The chemical problem at this site on the DUF4262 domain-containing protein was how to cover a patch of aliphatic and aromatic side chains set among charged, mostly acidic, loops and helices. Burying nonpolar surface is generally favorable, but taking water away from nearby charges is costly unless the binder offers them partners.

The target sequence was: MVPEDEIGPGFAYTIGLSHTHGASELAMFGLDVHAMHRMLNRLGAKSAAGTVLTEGQRHSDVADGHQVALRQVDLRWYRTFFGKAIGFYRRPPFPVSQVAWPDVDDRFHWEEQAEEGHRESQPQLWLPPSEHPVGTWTAEL

The starting binder, a nanobody, was: QLQLVESGGGLVQAGGSMRLSCAASRNIAGFDVGWHRQAPGKQRELVAKISDDGTFYADSVKGRFTISRDNTKNTVYLQMNSLKVEDTAVYYCAALDKARFRYYWGQGTQVTVSS

Structure prediction before any mutation:
């Protein structure tokens, strides 16, 4: 089974995992759409098979040679990024996890030692919008 | 399978200029490509990066270094002007294939700036 997804400028997310399996939807940012689709599908298949995906987990079987990290999305971002999922479910909150990918040294974009050019590759949607750093993903909010 | 080969390094006097080349074994359009450097006894640092969204430069090189890309030659360049002794390092090219999510490194080229 392949979950439905939605593509926006520089991101992708699943729609239907919560309805079908009672699981968190998954969102990913900053890579090519094909890479994001493959990784979301791999995680979605794990979720569909009964793996519980929760805040703070690292998964090494999703991206070849690197871990991805799961962070719970603050619901205040839902209208910004997840409008089609809101339309599908009609009843927020449905849970969404951001799937983060690391820099060349396996540092994530929120980490102090992460490569400086990596910090703007992805948003930090576990932070409320009022606490999010100003940058690429918040410039017009 | 992407190979990156740096060239253009060597010895240069302070105040001089040098251009580094990073030749890729296949098409790198759409890749994020960066130049890193590692001076003796220091951690490797990003110097400049070129992506679809634009370019990035470390504060220590802004106004002196320029990164550019020629996709017809699968090559990324680092033009280094007004070189300082502090710029002495091994310079590495690194690339991210965003379609496969795969990182690649070159083997490095030495730049030595003499006073």

All structures and binding effects described here were computed, and none was measured. Numbering runs sequentially along each chain rather than following an antibody scheme.

Step 1 applied F56V/A99S to the starting design and gave a predicted gain. In CDR2, F56 had rested against target E116, and the smaller valine touched both E116 and G117. In CDR3, serine kept alanine's contact with target D32, although a backbone hydrogen bond to target R38 disappeared. Binder K49 also picked up a salt bridge to target E115. Removing the ring may have let CDR2 settle closer, but neither substitution was tested alone. This variant became the current lead.

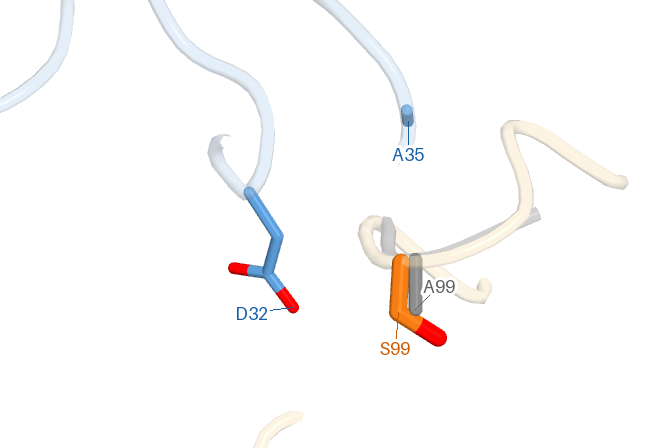
A99S beside target D32 and A35, with the old side chain in gray, the new one in orange and target residues in blue. Only one of the repeated predictions is pictured each time, with dashes for its possible hydrogen bonds; the text goes by what most predictions agree on, which may be fewer bonds.

Step 2, K98W/F101L, was far inferior by the score. In the lead's CDR3, K98 lay against target L31 and shared a main-chain hydrogen bond with D32, while F101 nestled among target L31, M39, A63, H66, W101 and P102. The variant could not be placed reliably, so its contacts were unknown. Leucine may have underfilled that largely nonpolar pocket, or tryptophan may have crowded its edge.

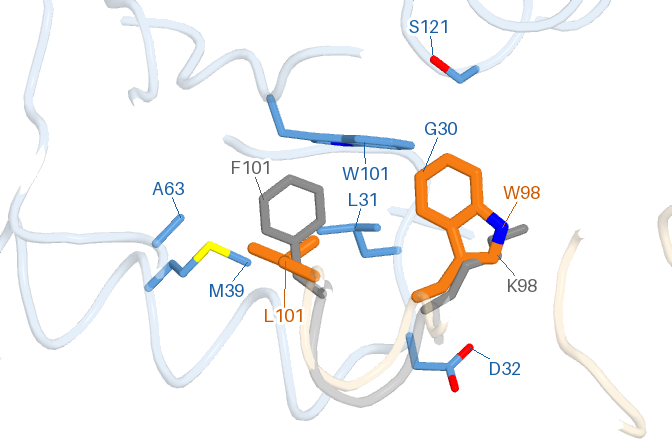
K98W/F101L overlaid on the earlier pose, near target L31, D32, M39 and W101.

In step 3, L96P/S99Y brought a large predicted loss. Binder L96 had leaned on target W101, and S99 on target D32, but no dependable complex emerged with the pair replaced. Proline restricts the backbone and removes an amide hydrogen, so it could have distorted the base of CDR3 whatever the tyrosine did.

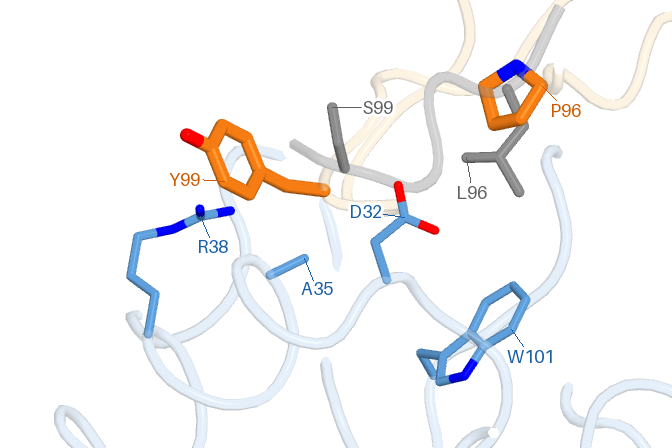
L96P/S99Y superimposed on the earlier pose, with target D32, A35, R38 and W101.

R100G/Y103N, step 4, also produced a large predicted loss. Binder R100 had only grazed target A35 and R38, whereas Y103 lay against target H66, D103 and V104 and hydrogen-bonded to the backbone of P102. The new binding geometry was uncertain. Losing the tyrosine's packing and reach seemed the likelier cause, though glycine could also have loosened the loop.

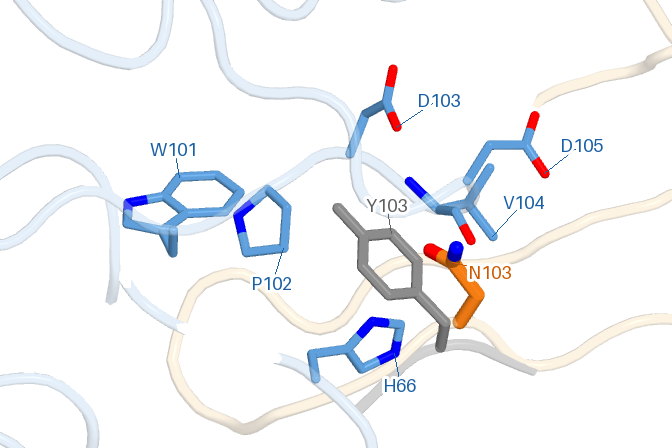
Y103N laid onto the earlier pose, beside target H66, P102, D103 and V104.

Step 5 introduced F101V/Y103V and was far inferior to the current lead by the score. Both rings, which had covered adjoining surfaces around target H66 and P102, were gone, and no trustworthy pose remained. Valine is hydrophobic but short and branched near the backbone, so it probably could not reach the same surfaces.

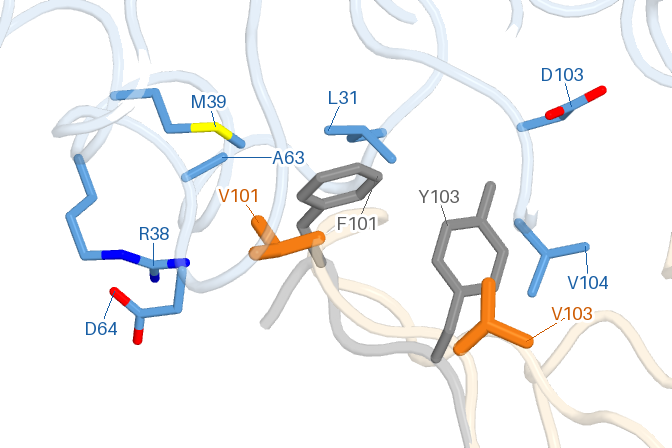
F101V/Y103V on the earlier pose, with target L31, M39, A63, D103 and V104.

With S99R/Y103G in step 6, the predicted loss was again large. Arginine might in principle have paired with target D32, which serine had touched, but the model was too uncertain to show this. Glycine left nothing to replace the tyrosine's ring or its hydrogen bond to target P102, a plausible source of the loss.

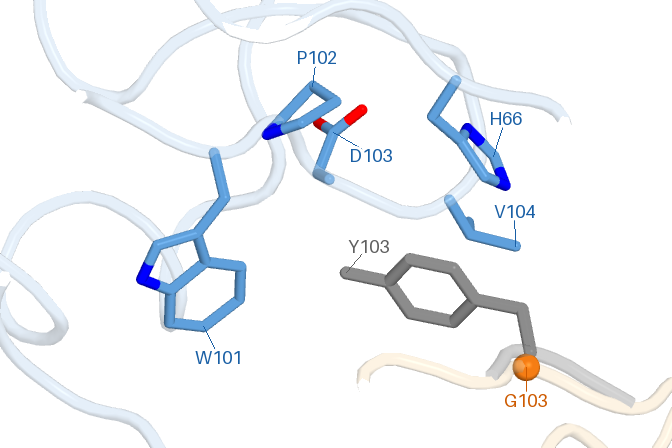
Y103G overlaid on the earlier pose, near target H66, P102, D103 and V104.

Step 7 combined S99D/F101S, for a large predicted loss. It put an acid at a position that had contacted target D32, and a small polar group where phenylalanine had met target L31, M39 and W101. Charge repulsion and an emptied pocket were both reasonable explanations, with no reliable structure to separate them.

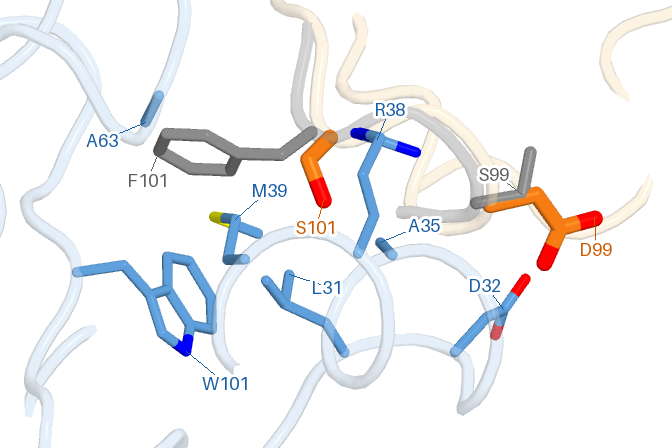
S99D/F101S placed on the earlier pose, among target L31, D32, M39 and W101.

By the score, V56Y/Y103W in step 8 was far inferior. Binder V56 had fitted against target E116 and G117, and Y103 had reached the target backbone at P102. Where their larger replacements sat was unresolved. Tryptophan is aromatic, but it is wider than tyrosine and lacks the hydroxyl, so it may have fitted poorly. Restoring a ring at position 56 could have contributed too.

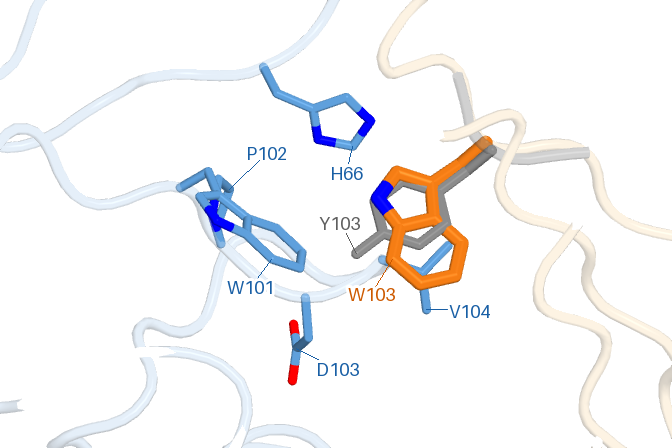
Y103W beside target H66, W101, P102, D103 and V104.

Step 9, K49A/K98L, led to a large predicted loss. Binder K49 had paired with target E115 and touched G117, while K98 had lain along target L31 and D32. The variant had no convincing docked arrangement. Leucine could in principle keep the main-chain hydrogen bond at position 98, so altered side-chain shape, or the removal of two positive charges facing an acidic surface, may have mattered more.

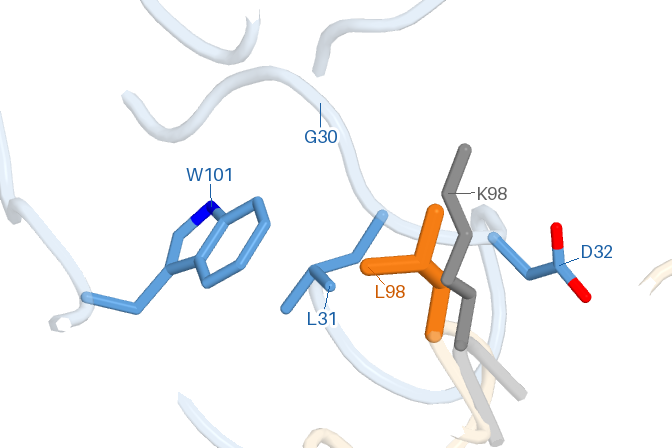
K98L superimposed on the earlier pose, with target G30, L31, D32 and W101.

Step 10 made the substitutions R100K/F101Y, which proved far inferior by the score. Lysine preserved the charge at a position that had scarcely met target A35 and R38, whereas tyrosine added a hydroxyl to the ring enclosed by target L31, M39 and A63. The new contacts could not be trusted, but the pocket may have offered that hydroxyl neither room nor a partner.

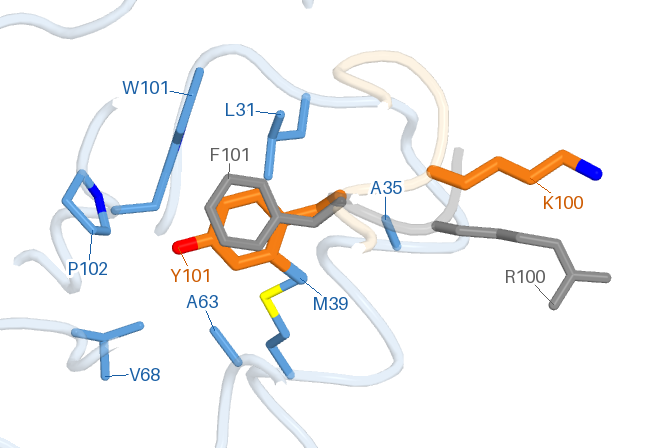
R100K/F101Y near target L31, A35, M39, A63 and W101.

K98Y/S99R followed in step 11 and gave a large predicted loss, leaving the step 1 variant as the current lead. Both positions had lain against the target's L31 and D32 segment, and the variant could not be positioned with any certainty. Two bulky replacements might have disrupted the close approach that backbone pairing requires.

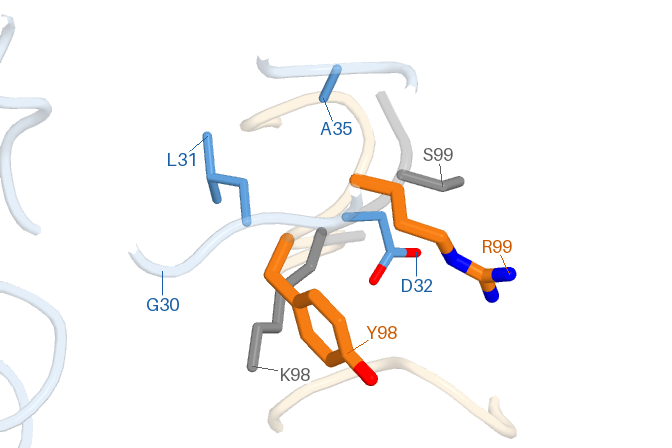
K98Y/S99R laid onto the earlier pose, beside target G30, L31, D32 and A35.

Step 12, D53L/R100E, was superior by the score. Binder R100 had held a positive charge near target R38 while hardly touching it, and glutamate now formed a salt bridge with that arginine. In CDR2, neither aspartate nor leucine at position 53 made a consistent target contact. Turning likely repulsion into attraction was the more visible explanation, although removing D53 near an acidic target could also have helped. Both substitutions were carried forward.

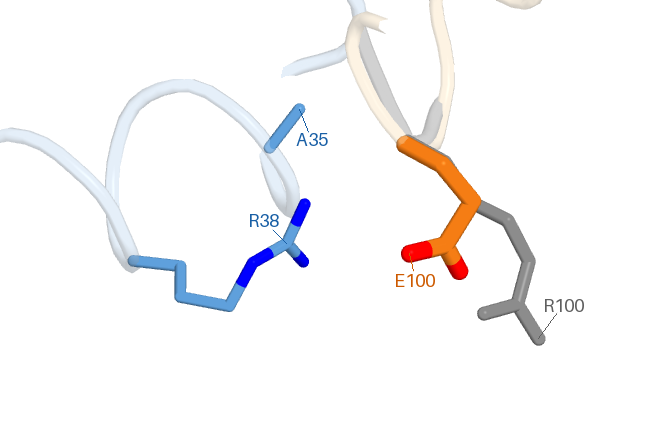
R100E with target A35 and R38.

In step 13, K49R/V56K resulted in a predicted loss. Arginine kept the salt bridge to target E115 and touched G117, while K56 traded valine's packing against target E116 for a salt bridge to E120. In the binder framework, H36 gained packing against target E115, but L46 lost its contact with E116. The contacts did not clearly explain the result, though exposed ion pairs often barely repay the cost of shedding water. The lead was unchanged.

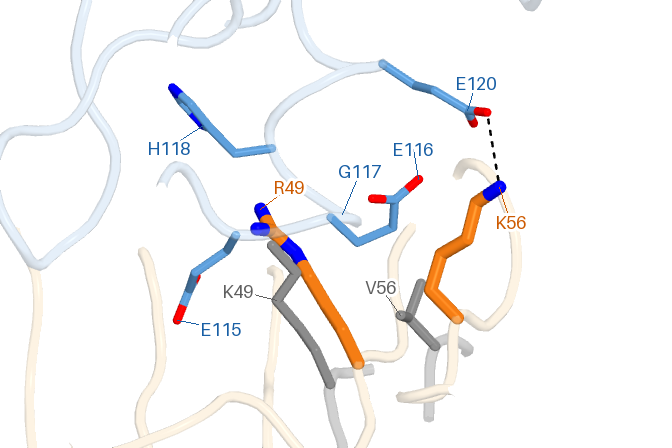
K49R/V56K alongside target E115, E116, G117 and E120.

L96F/Y103L, step 14, came out far inferior by the score. It enlarged the binder residue resting on target W101 and removed the ring and hydroxyl that had engaged target H66, P102 and V104. No credible pose was obtained. A ring added at position 96 apparently could not make up for the one lost at 103, and may itself have crowded the loop.

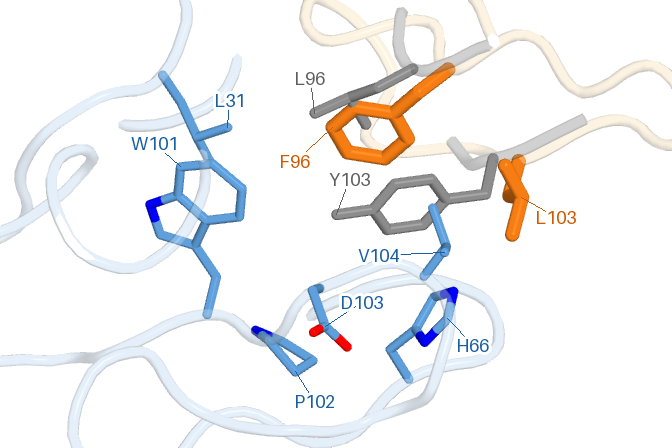
L96F/Y103L near target L31, H66, W101, P102 and V104.

Step 15 tested K49Y/S99Y and yielded a predicted gain. Y49 gave up lysine's salt bridge to target E115 and lay against G117, which binder V56 also touched again. Glycine leaves the backbone exposed, a surface that can suit a flat ring. Y99 kept serine's contact with target D32. The pair joined the current lead, showing that the K49 salt bridge was dispensable in the model and suggesting that proline had been the main trouble in step 3.

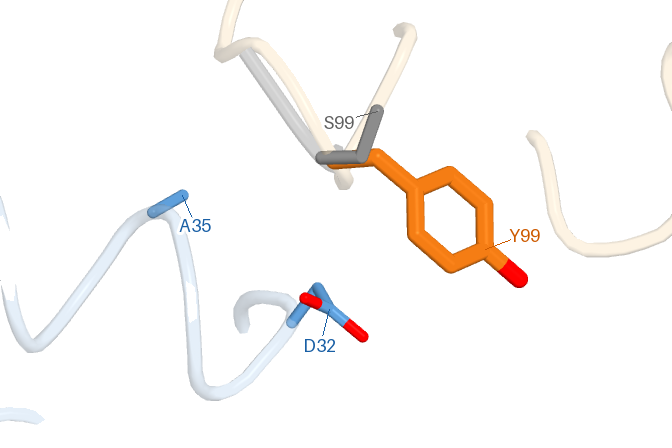
S99Y beside target D32 and A35.

Step 16, L53Y/Y103D, ended in a large predicted loss. In the current lead, L53 had come to rest against target E120, while Y103 still covered target H66, D103 and V104. The variant's placement was unreliable. Aspartate removed the ring and brought a negative charge toward target D103, probably the greater problem, although the effect of Y53 could not be separated.

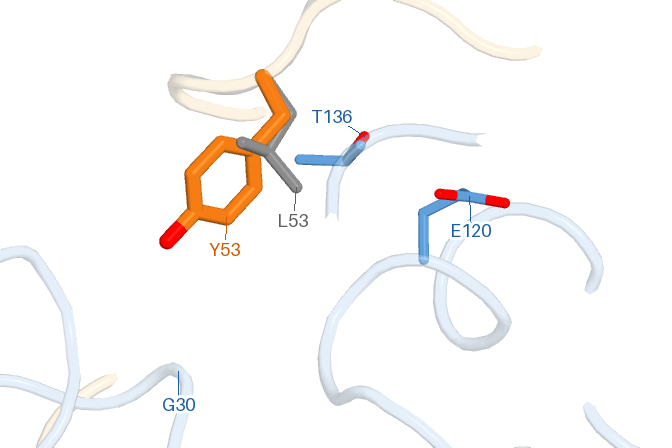
L53Y overlaid on the earlier pose, with target G30, E120 and T136.

The best design overall was the step 15 variant, carrying K49Y/D53L/F56V/A99Y/R100E relative to the start. It was far superior to the starting design by the score, and its interface was modelled with confidence.

Its sequence was: QLQLVESGGGLVQAGGSMRLSCAASRNIAGFDVGWHRQAPGKQRELVAYISDLGTVYADSVKGRFTISRDNTKNTVYLQMNSLKVEDTAVYYCAALDKYEFRYYWGQGTQVTVSS

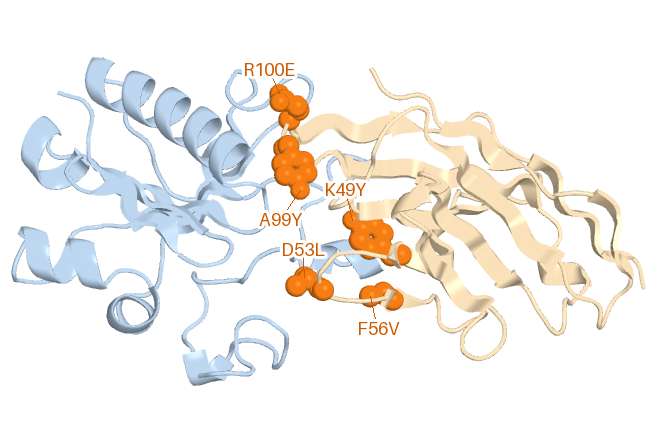
The whole final complex, with the target in pale blue, the binder in pale orange and side chains that differ from the start as orange spheres.

The predictions favored a binder anchored by two CDR3 rings: F101 in the pocket around target L31, M39 and W101, and Y103 against target H66 and V104, hydrogen-bonded to the backbone of P102. Beside them, binder L96 covered target W101, and K98 hydrogen-bonded to the target backbone at G30 and D32. Every variant that altered one of these four positions suffered a large predicted loss, although substitutions always came in pairs. The framework contributed too, with H36 and L46 at target E115, R44 paired with target D105, and W105 on target V104.

Around that core, the predictions favored an acid at binder position 100 facing target R38, tyrosine at 49 and a compact valine at 56 against target G117, leucine at 53 near target E120, and an uncharged residue such as tyrosine at 99 beside target D32. They argued against shrinking either anchor ring, swapping it for another aromatic, placing proline at the base of CDR3, or assuming that an extra salt bridge was worth the packing it displaced.